The starting design is a 92-residue helical minibinder modelled against acyl carrier protein.

Target sequence: MNDYLNELTLLFQEVLENEDINLTEETNANDIDEWDSINHIYLVVEIEKKFNIKFSSSQILEWKNVGDIITSIKEKMK

Starting binder sequence: MSKEELVRIFELLVLIGGGLGWLHAEKIRKVLKKFAEKHPKLLKIYNEYFAPGEYKKAPDSEEVKRIAREIVEEHPEEVEKFLKEVEEVLNQ

Predicted complex (target, then binder):
């Protein structure tokens, strides 16, 4: 859990161009101004590339927070 | 940006953009509609996705993937311009 959270924090900082981002599992788009609709899609693509996985559209639409993203990463990497 | 990344970004915008995009929904919807008017197969999906009155599920993902790949392969510069227009809307 901590390793995924640390890796996602660095990825969010890079994609959203905000070095002050520090993710928790409860973090959602309302917590980060730069996390809008298009940047969400860029984040998804960069996560898929980093972990060599591909999320379904239904998974993406169900996410409420970063914790849900981590759960989906773990599920796809099994 | 690689061709595969462009296809994936475009695919996701079509499949989930309406569901995620309601924060700037009106502005993004206009840009997507304008782009879809140039591509009849995409326009059909756009009208069907917005016509049901409920946004509980996306259009057929395999059909969207096929259409997205076709448009990117035939008109990559149009897709890149569309993505820039979406980014410009979001930066306002």
């Amino acid at each position: 859990m901590n390793d995924y959270l640390n890796e996602l924090t660095l990825l969010f900082q890079e994609v959203l161009e905000n070095e002050d981002i520090n993710l928790t599992e409860e973090t959602n788009a309302n917590d980060i101004d730069e996390w809008d609709s298009i940047n969400h899609i860029y984040l998804v693509v960069e996560i898929e590339k980093k972990f060599n996985i591909k999320f379904s559209s239904s998974q993406i639409l169900e996410w409420k927070n970063v914790g849900d993203i981590i759960t989906s990463i773990k599920e796809k990497m099994k | 940006m690689s061709k595969e990344e462009l296809v994936r970004i475009f695919e996701l915008l079509v499949l989930i953009g309406g569901g995620l995009g309601w924060l700037h929904a009106e502005k993004i919807r206009k840009v997507l509609k304008k782009f879809a008017e140039k591509h009849p197969k995409l326009l059909k999906i756009y009208n069907e996705y917005f016509a049901p009155g409920e946004y509980k599920k996306a259009p057929d993902s395999e059909e969207v993937k096929r259409i997205a790949r076709e448009i990117v392969e035939e008109h990559p510069e149009e897709v890149e311009k569309f993505l820039k227009e979406v980014e410009e809307v979001l930066n306002q």

Nothing here rests on a binding measurement: the structures and the outcomes are all computed.

The binder lays helix 1 across a largely hydrophobic face of the target. Its Ile9, Leu12 and Leu13 cover target Ile38, Ile41, Tyr42, Val44 and Val45, while its Ile16 and loop residue Leu20 reach target Leu61. Binder Glu5 and Arg8 form salt bridges with target Lys49 and Glu48, respectively. From helix 5, Val86 and Leu90 meet target Ile38, and Glu87 hydrogen-bonds to target Tyr42. Each mutant is compared with the parent sequence, meaning the best design up to that point.

## Mutant R8M

R8M, in helix 1, is strongly disfavored by the calculation. Binder Arg8 pairs with target Glu48, hydrogen-bonds to the Phe55 backbone and rests against Val45 and Lys54. Methionine is long but offers neither charge nor a hydrogen-bond donor. The mutant cannot be placed reliably on the target, suggesting that these polar contacts anchor the helix.

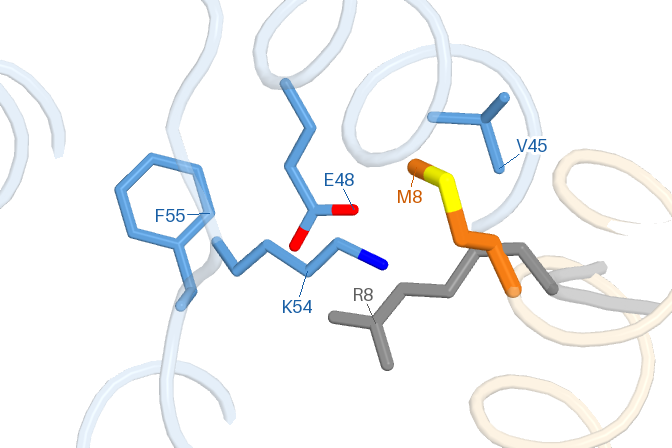
R8M is shown with the old side chain in gray, the new one in orange, and target Val45, Glu48, Lys54 and Phe55 in blue. In every panel, a dashed line is a polar contact in that particular model; the text goes by what most predictions agree on, which may be fewer bonds.

## Mutant L23K/I28F

The calculation favors L23K, in the loop after helix 1, together with I28F in helix 2. Neither position holds a persistent target contact before or after, so the contacts do not explain the gain. Both mutations enter the parent sequence.

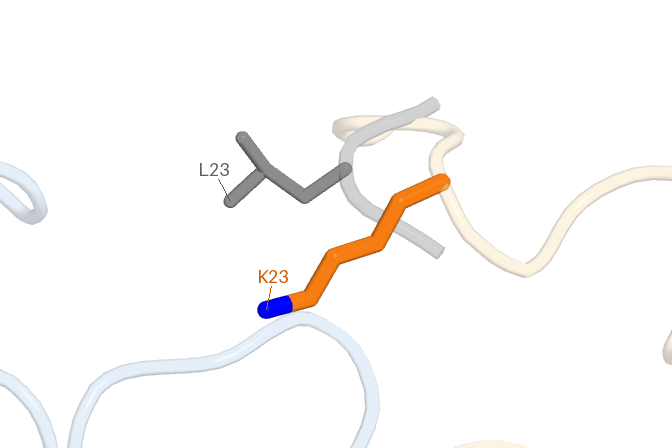
L23K is shown with no target residue near enough to draw.

## Mutant W22Y/H24G

The loop mutations W22Y and H24G are favored and carried forward. Neither old residue engaged the target steadily. Binder Tyr22 now nestles among target Ala29, Trp35, Asp36, Ser37 and His40, hydrogen-bonding to His40 and, through its backbone, to Ser37. Binder Gly24 grazes target Ser37, and binder Lys23 gains hydrogen bonds to the target backbone. Smaller residues may let the loop settle closer, although this pair does not separate their contributions.

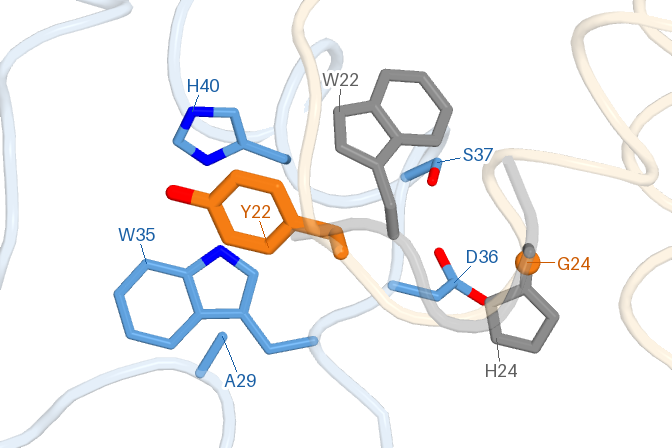
W22Y and H24G appear with target Ala29, Trp35, Asp36, Ser37 and His40, the old binder overlaid on the new pose.

## Mutant G24R/L90R

Combining G24R in the loop with L90R in helix 5 is strongly disfavored. Binder Arg24 gains a salt bridge to target Asp36, and Arg90 a hydrogen bond to target Asn39. However, binder Leu13 leaves target Ile38, and Tyr22 loses its backbone bond to target Ser37. The new polar contacts seem to come at the expense of the existing fit.

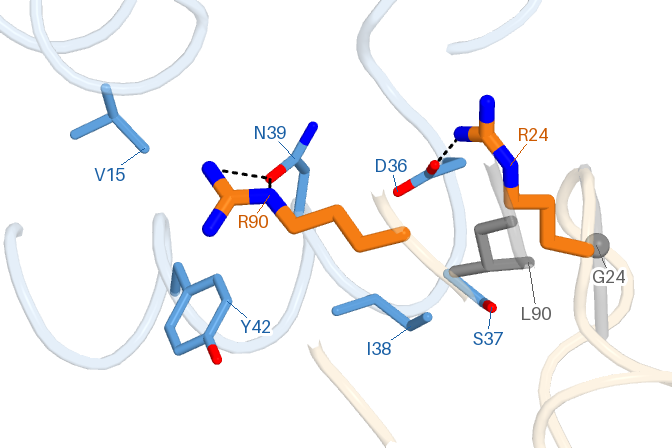
L90R and G24R are shown with target Val15, Asp36, Ser37, Ile38, Asn39 and Tyr42.

## Mutant E87K

The charge reversal E87K, in helix 5, is disfavored. Binder Glu87 lies against target Tyr42, and its carboxylate can accept a hydrogen bond from the tyrosine hydroxyl. Lysine cannot fill that role and only brushes target Asn39. Binder Tyr22 and Lys23 also lose contacts, so the effect appears to spread to the loop.

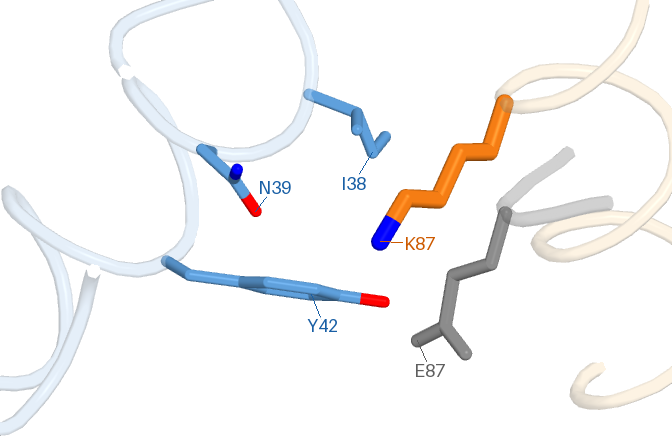
E87K is shown beside target Ile38, Asn39 and Tyr42.

## Mutant L20H/L90K

L20H in the loop and L90K in helix 5 are together disfavored by the calculation. Binder Leu20 touches target Ser37 in the parent sequence, whereas the more polar histidine finds no lasting partner. Binder Lys90 keeps target Ile38 and adds a hydrogen bond to Asn39, but this apparently does not offset the losses, which again include contacts made by binder Leu13 and Tyr22.

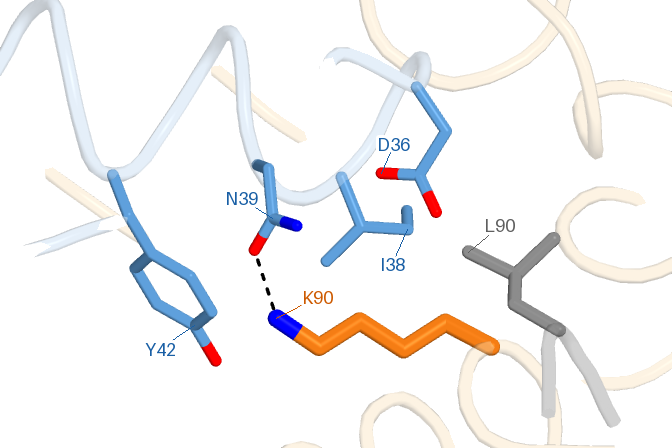
L90K appears with target Asp36, Ile38, Asn39 and Tyr42.

## Mutant E5D/L13P

The calculation strongly disfavors E5D with L13P, both in helix 1, and finds no dependable arrangement for the complex. Aspartate shortens the side chain that reached target Lys49. Proline replaces a leucine lying against target Ile38 and Ile41, and it lacks the amide hydrogen needed within a helix. A distorted helix is plausible, but either mutation could contribute.

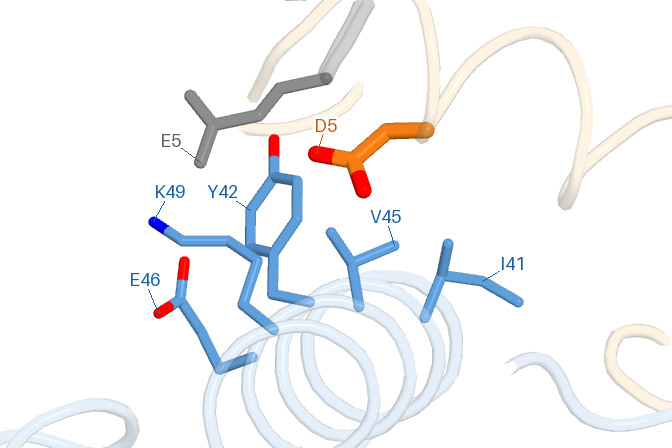
E5D is overlaid on the parent pose near target Ile41, Tyr42, Val45, Glu46 and Lys49.

## Mutant I9K/E87I

I9K in helix 1, paired with E87I in helix 5, is strongly disfavored. Binder Ile9 spans target Ile41, Tyr42 and Val45, whereas lysine retains only Tyr42. Binder Ile87 meets target Ile38 and gives up the hydrogen bond to Tyr42. The pair probably mismatches both sites, putting charge on a hydrophobic patch and hydrocarbon where a polar partner was useful.

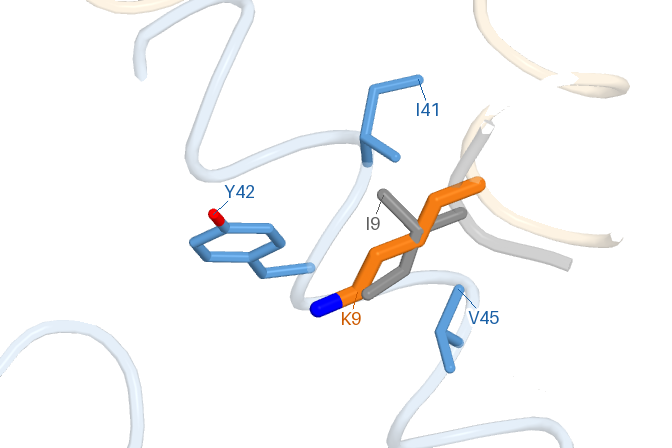
I9K is shown facing target Ile41, Tyr42 and Val45.

## Mutant G24L

On its own, the loop mutation G24L is strongly disfavored. Leucine, like glycine, only skims target Ser37, but binder Tyr22 loses target Ala29, Trp35 and Asp36. Glycine's small size or backbone freedom probably lets the loop present its other residues to the target.

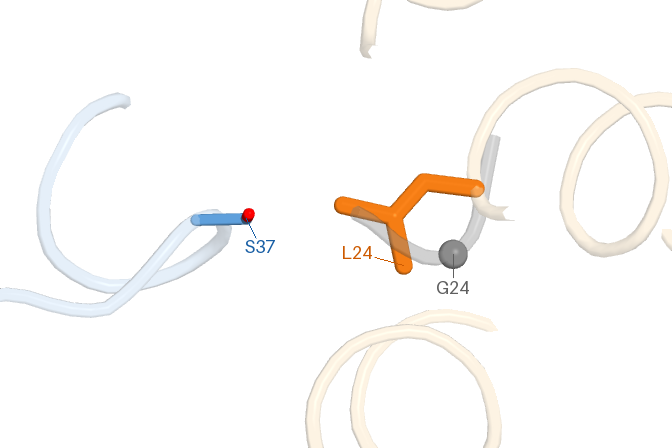
G24L appears near target Ser37, with the old binder superimposed on the new pose.

## Mutant R8W/G24Y

Introducing R8W in helix 1 and G24Y in the loop is strongly disfavored, and the binder's placement becomes uncertain. Tryptophan cannot reproduce the salt bridge to target Glu48, and tyrosine may crowd the loop near target Ser37. Both inferences agree with the single mutations at these positions.

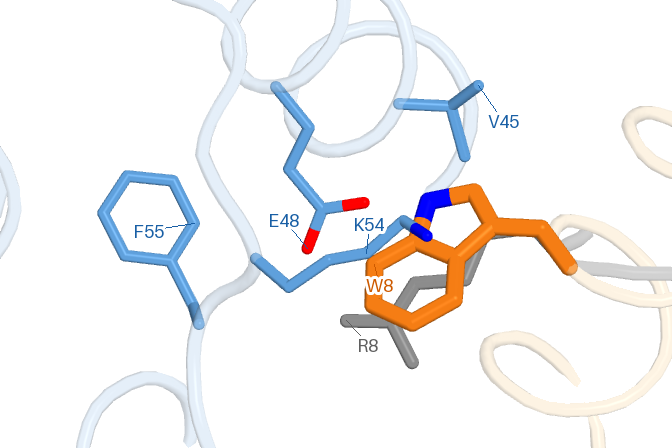
R8W is laid onto the parent pose beside target Val45, Glu48, Lys54 and Phe55.

## Mutant Y22W/E87I

The calculation strongly disfavors Y22W in the loop combined with E87I in helix 5. The bulkier binder Trp22 touches target Ser37 and Ile41 instead of reaching Ala29, Trp35 and His40. Binder Ile87 still contacts target Tyr42 but cannot hydrogen-bond to it. Both sites lose polar interactions, so the penalty cannot be assigned to one.

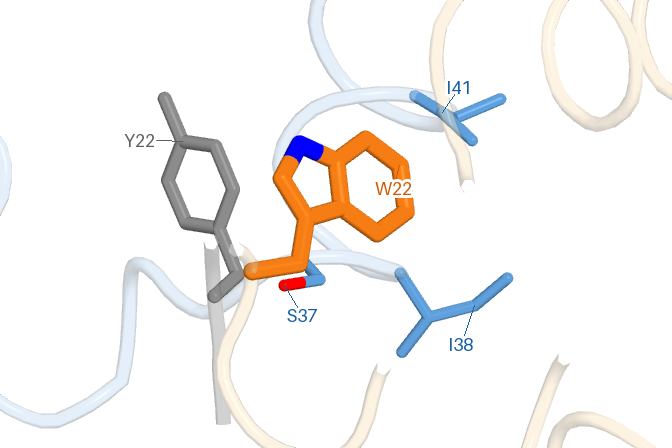
Y22W appears with target Ser37, Ile38 and Ile41, the old binder overlaid on the new pose.

## Mutant I16W/K23H

I16W in helix 1 and K23H in the loop are strongly disfavored as a pair. Binder Trp16 keeps target Ile60 and Leu61 but trades Ile41 and Ser57 for His40. Binder Lys23 had hydrogen-bonded to the backbone of target Ala29, Ile32 and Trp35, close to the acidic Asp33 and Asp36. Histidine, shorter and mostly neutral, keeps none of this, and neighboring Tyr22 loses contacts too.

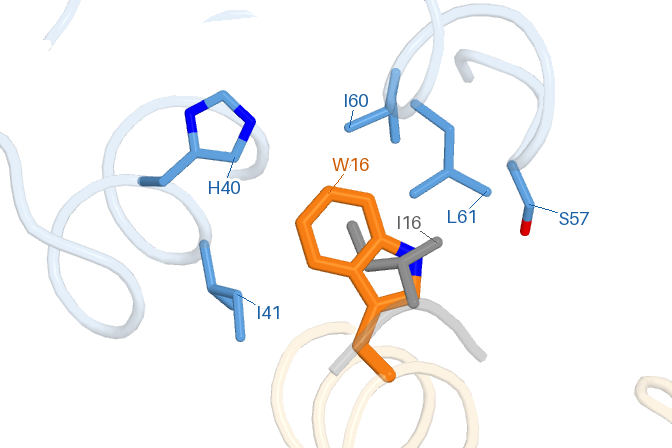
I16W is shown among target His40, Ile41, Ser57, Ile60 and Leu61.

## Mutant R8E/K23P

R8E in helix 1 with K23P in the loop is strongly disfavored, leaving no trustworthy model of the complex. In the parent pose, binder Glu8 would face the like charge of target Glu48. Proline removes the lysine amino group that bonds to the target backbone and also constrains the loop.

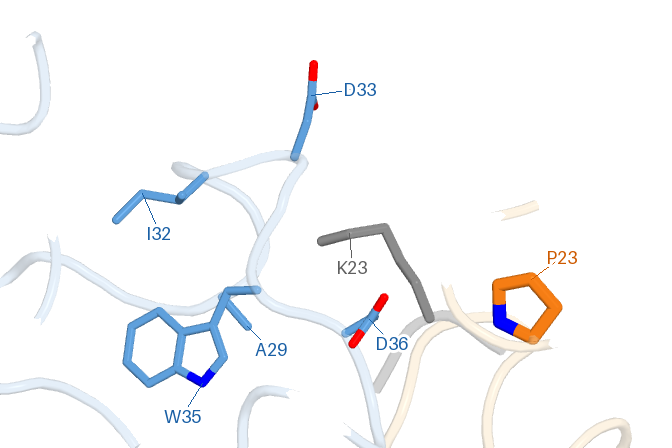
K23P is superimposed on the parent pose with target Ala29, Ile32, Asp33, Trp35 and Asp36.

## Mutant L13I

L13I, in helix 1, is strongly favored by the calculation and joins the parent sequence. Leucine touched target Ile38 and Ile41, while isoleucine touches only Ile41, which binder Ile16 now leaves. The gains lie elsewhere: binder Phe28 reaches target Ile41, and binder Lys57 meets target Ser57 and Leu61. Moving the side-chain branch nearer the backbone may let the surrounding surfaces fit more closely.

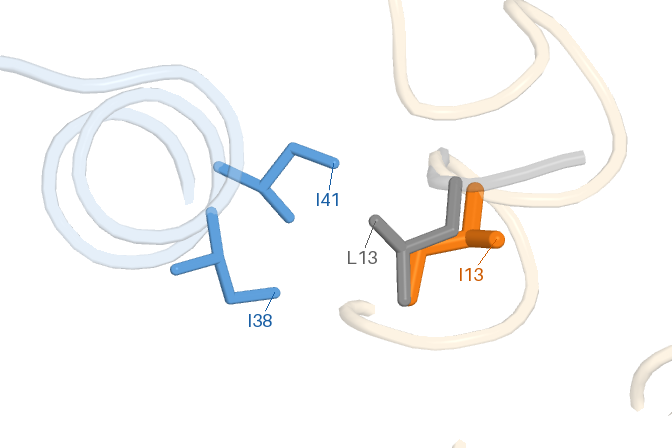
L13I is shown next to target Ile38 and Ile41.

## Mutant Y22F

The calculation strongly disfavors Y22F, which removes only a hydroxyl from the loop. The hydrogen bond to target His40 disappears, and the ring leaves Ala29 and Trp35 to lie against Asp36 and Ser37. Binder Lys23 also loses its bond to target Trp35. The hydroxyl therefore seems to position both the ring and the loop around it.

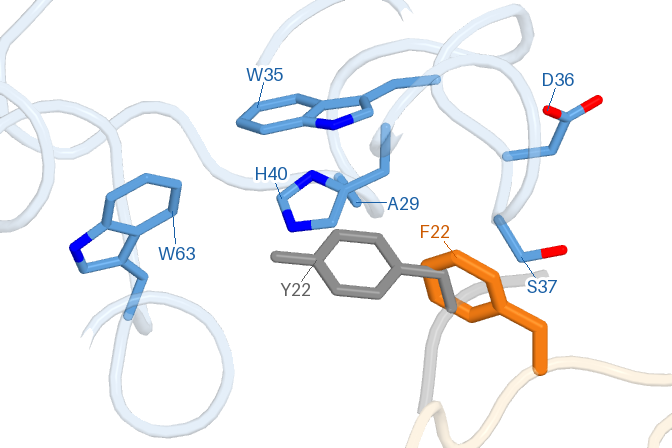
Y22F appears with target Ala29, Trp35, Asp36, Ser37, His40 and Trp63.

## Mutant E87Q/L90R

Together, the helix 5 mutations E87Q and L90R are strongly disfavored. Binder Gln87 makes only glancing contact with target Tyr42, without glutamate's hydrogen bond. Binder Arg90 bonds to target Asn39, but Lys23 loses its bonds to target Ala29 and Ile32. As before, reaching Asn39 accompanies losses in the binder loop.

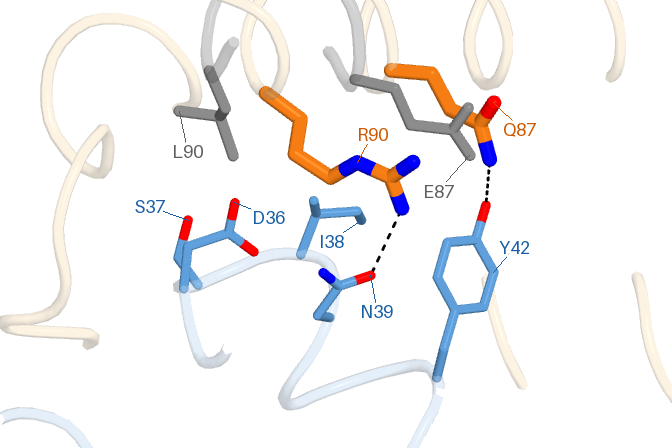
L90R and E87Q are shown with target Asp36, Ser37, Ile38, Asn39 and Tyr42.

## Mutant I9F/Y22I

I9F in helix 1 with Y22I in the loop is disfavored. Binder Phe9 preserves the old hydrophobic contacts and adds target Ile38. Binder Ile22 occupies much of the tyrosine site but lacks the contact with target Trp35 and the hydrogen bond to His40. The penalty is milder than for Y22F, though whether Phe9 compensates is unresolved.

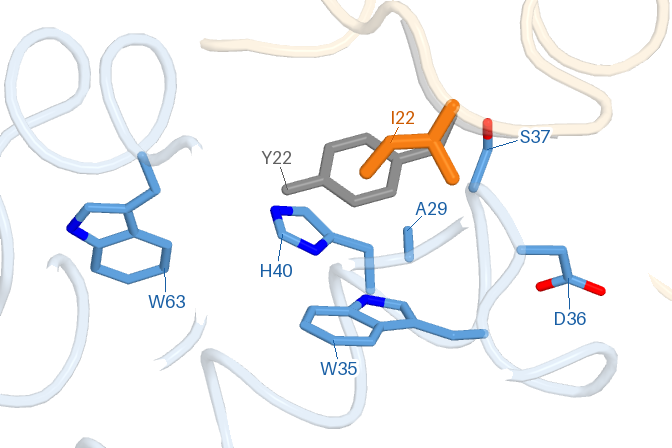
Y22I is shown among target Ala29, Trp35, Asp36, Ser37, His40 and Trp63.

## What the target asks of a binder

The best design carries L13I, W22Y, L23K, H24G and I28F, and the calculation strongly favors it over the start, with a confidently predicted interface.

Final binder sequence: MSKEELVRIFELIVLIGGGLGYKGAEKFRKVLKKFAEKHPKLLKIYNEYFAPGEYKKAPDSEEVKRIAREIVEEHPEEVEKFLKEVEEVLNQ

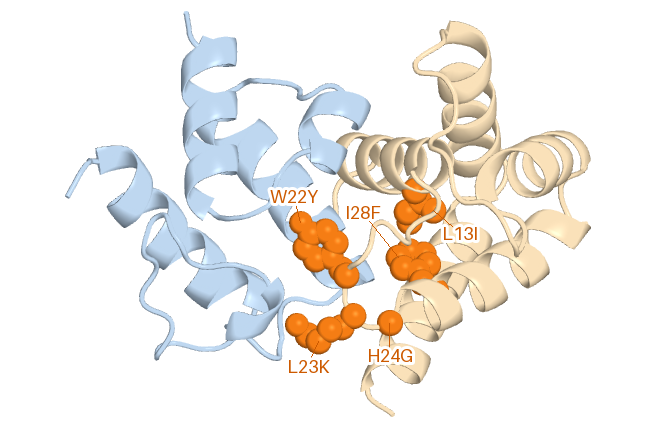
The final complex shows the target in pale blue, the binder in pale orange and the side chains that differ from the start as orange spheres.

The predictions favor a hydrophobic center held by precisely placed polar groups. Binder Ile9, Leu12, Ile13, Ile16 and Phe28 cover the target surface around Ile41, Val45 and Leu61, with isoleucine preferred to leucine at position 13. At one edge, binder Arg8 engages target Glu48 and the Phe55 backbone. At the other, the binder loop does best with Tyr22 bonding to target His40, Lys23 reaching the target backbone, and a compact glycine at 24. Helix 5 supplies Glu87 for target Tyr42 and nonpolar Val86 and Leu90 for target Ile38.

The predictions argue against removing the positive charge at binder position 8 or the hydroxyl at 22, adding bulk at 24, or reversing the charge at 87. Proline at 13 or 23, tryptophan at 16, histidine at 20 or 23, and positive charge at 9 or 90 also look unpromising, although that evidence comes only from paired mutations. On this target, a new contact is seldom favored when it comes with an unsettled loop.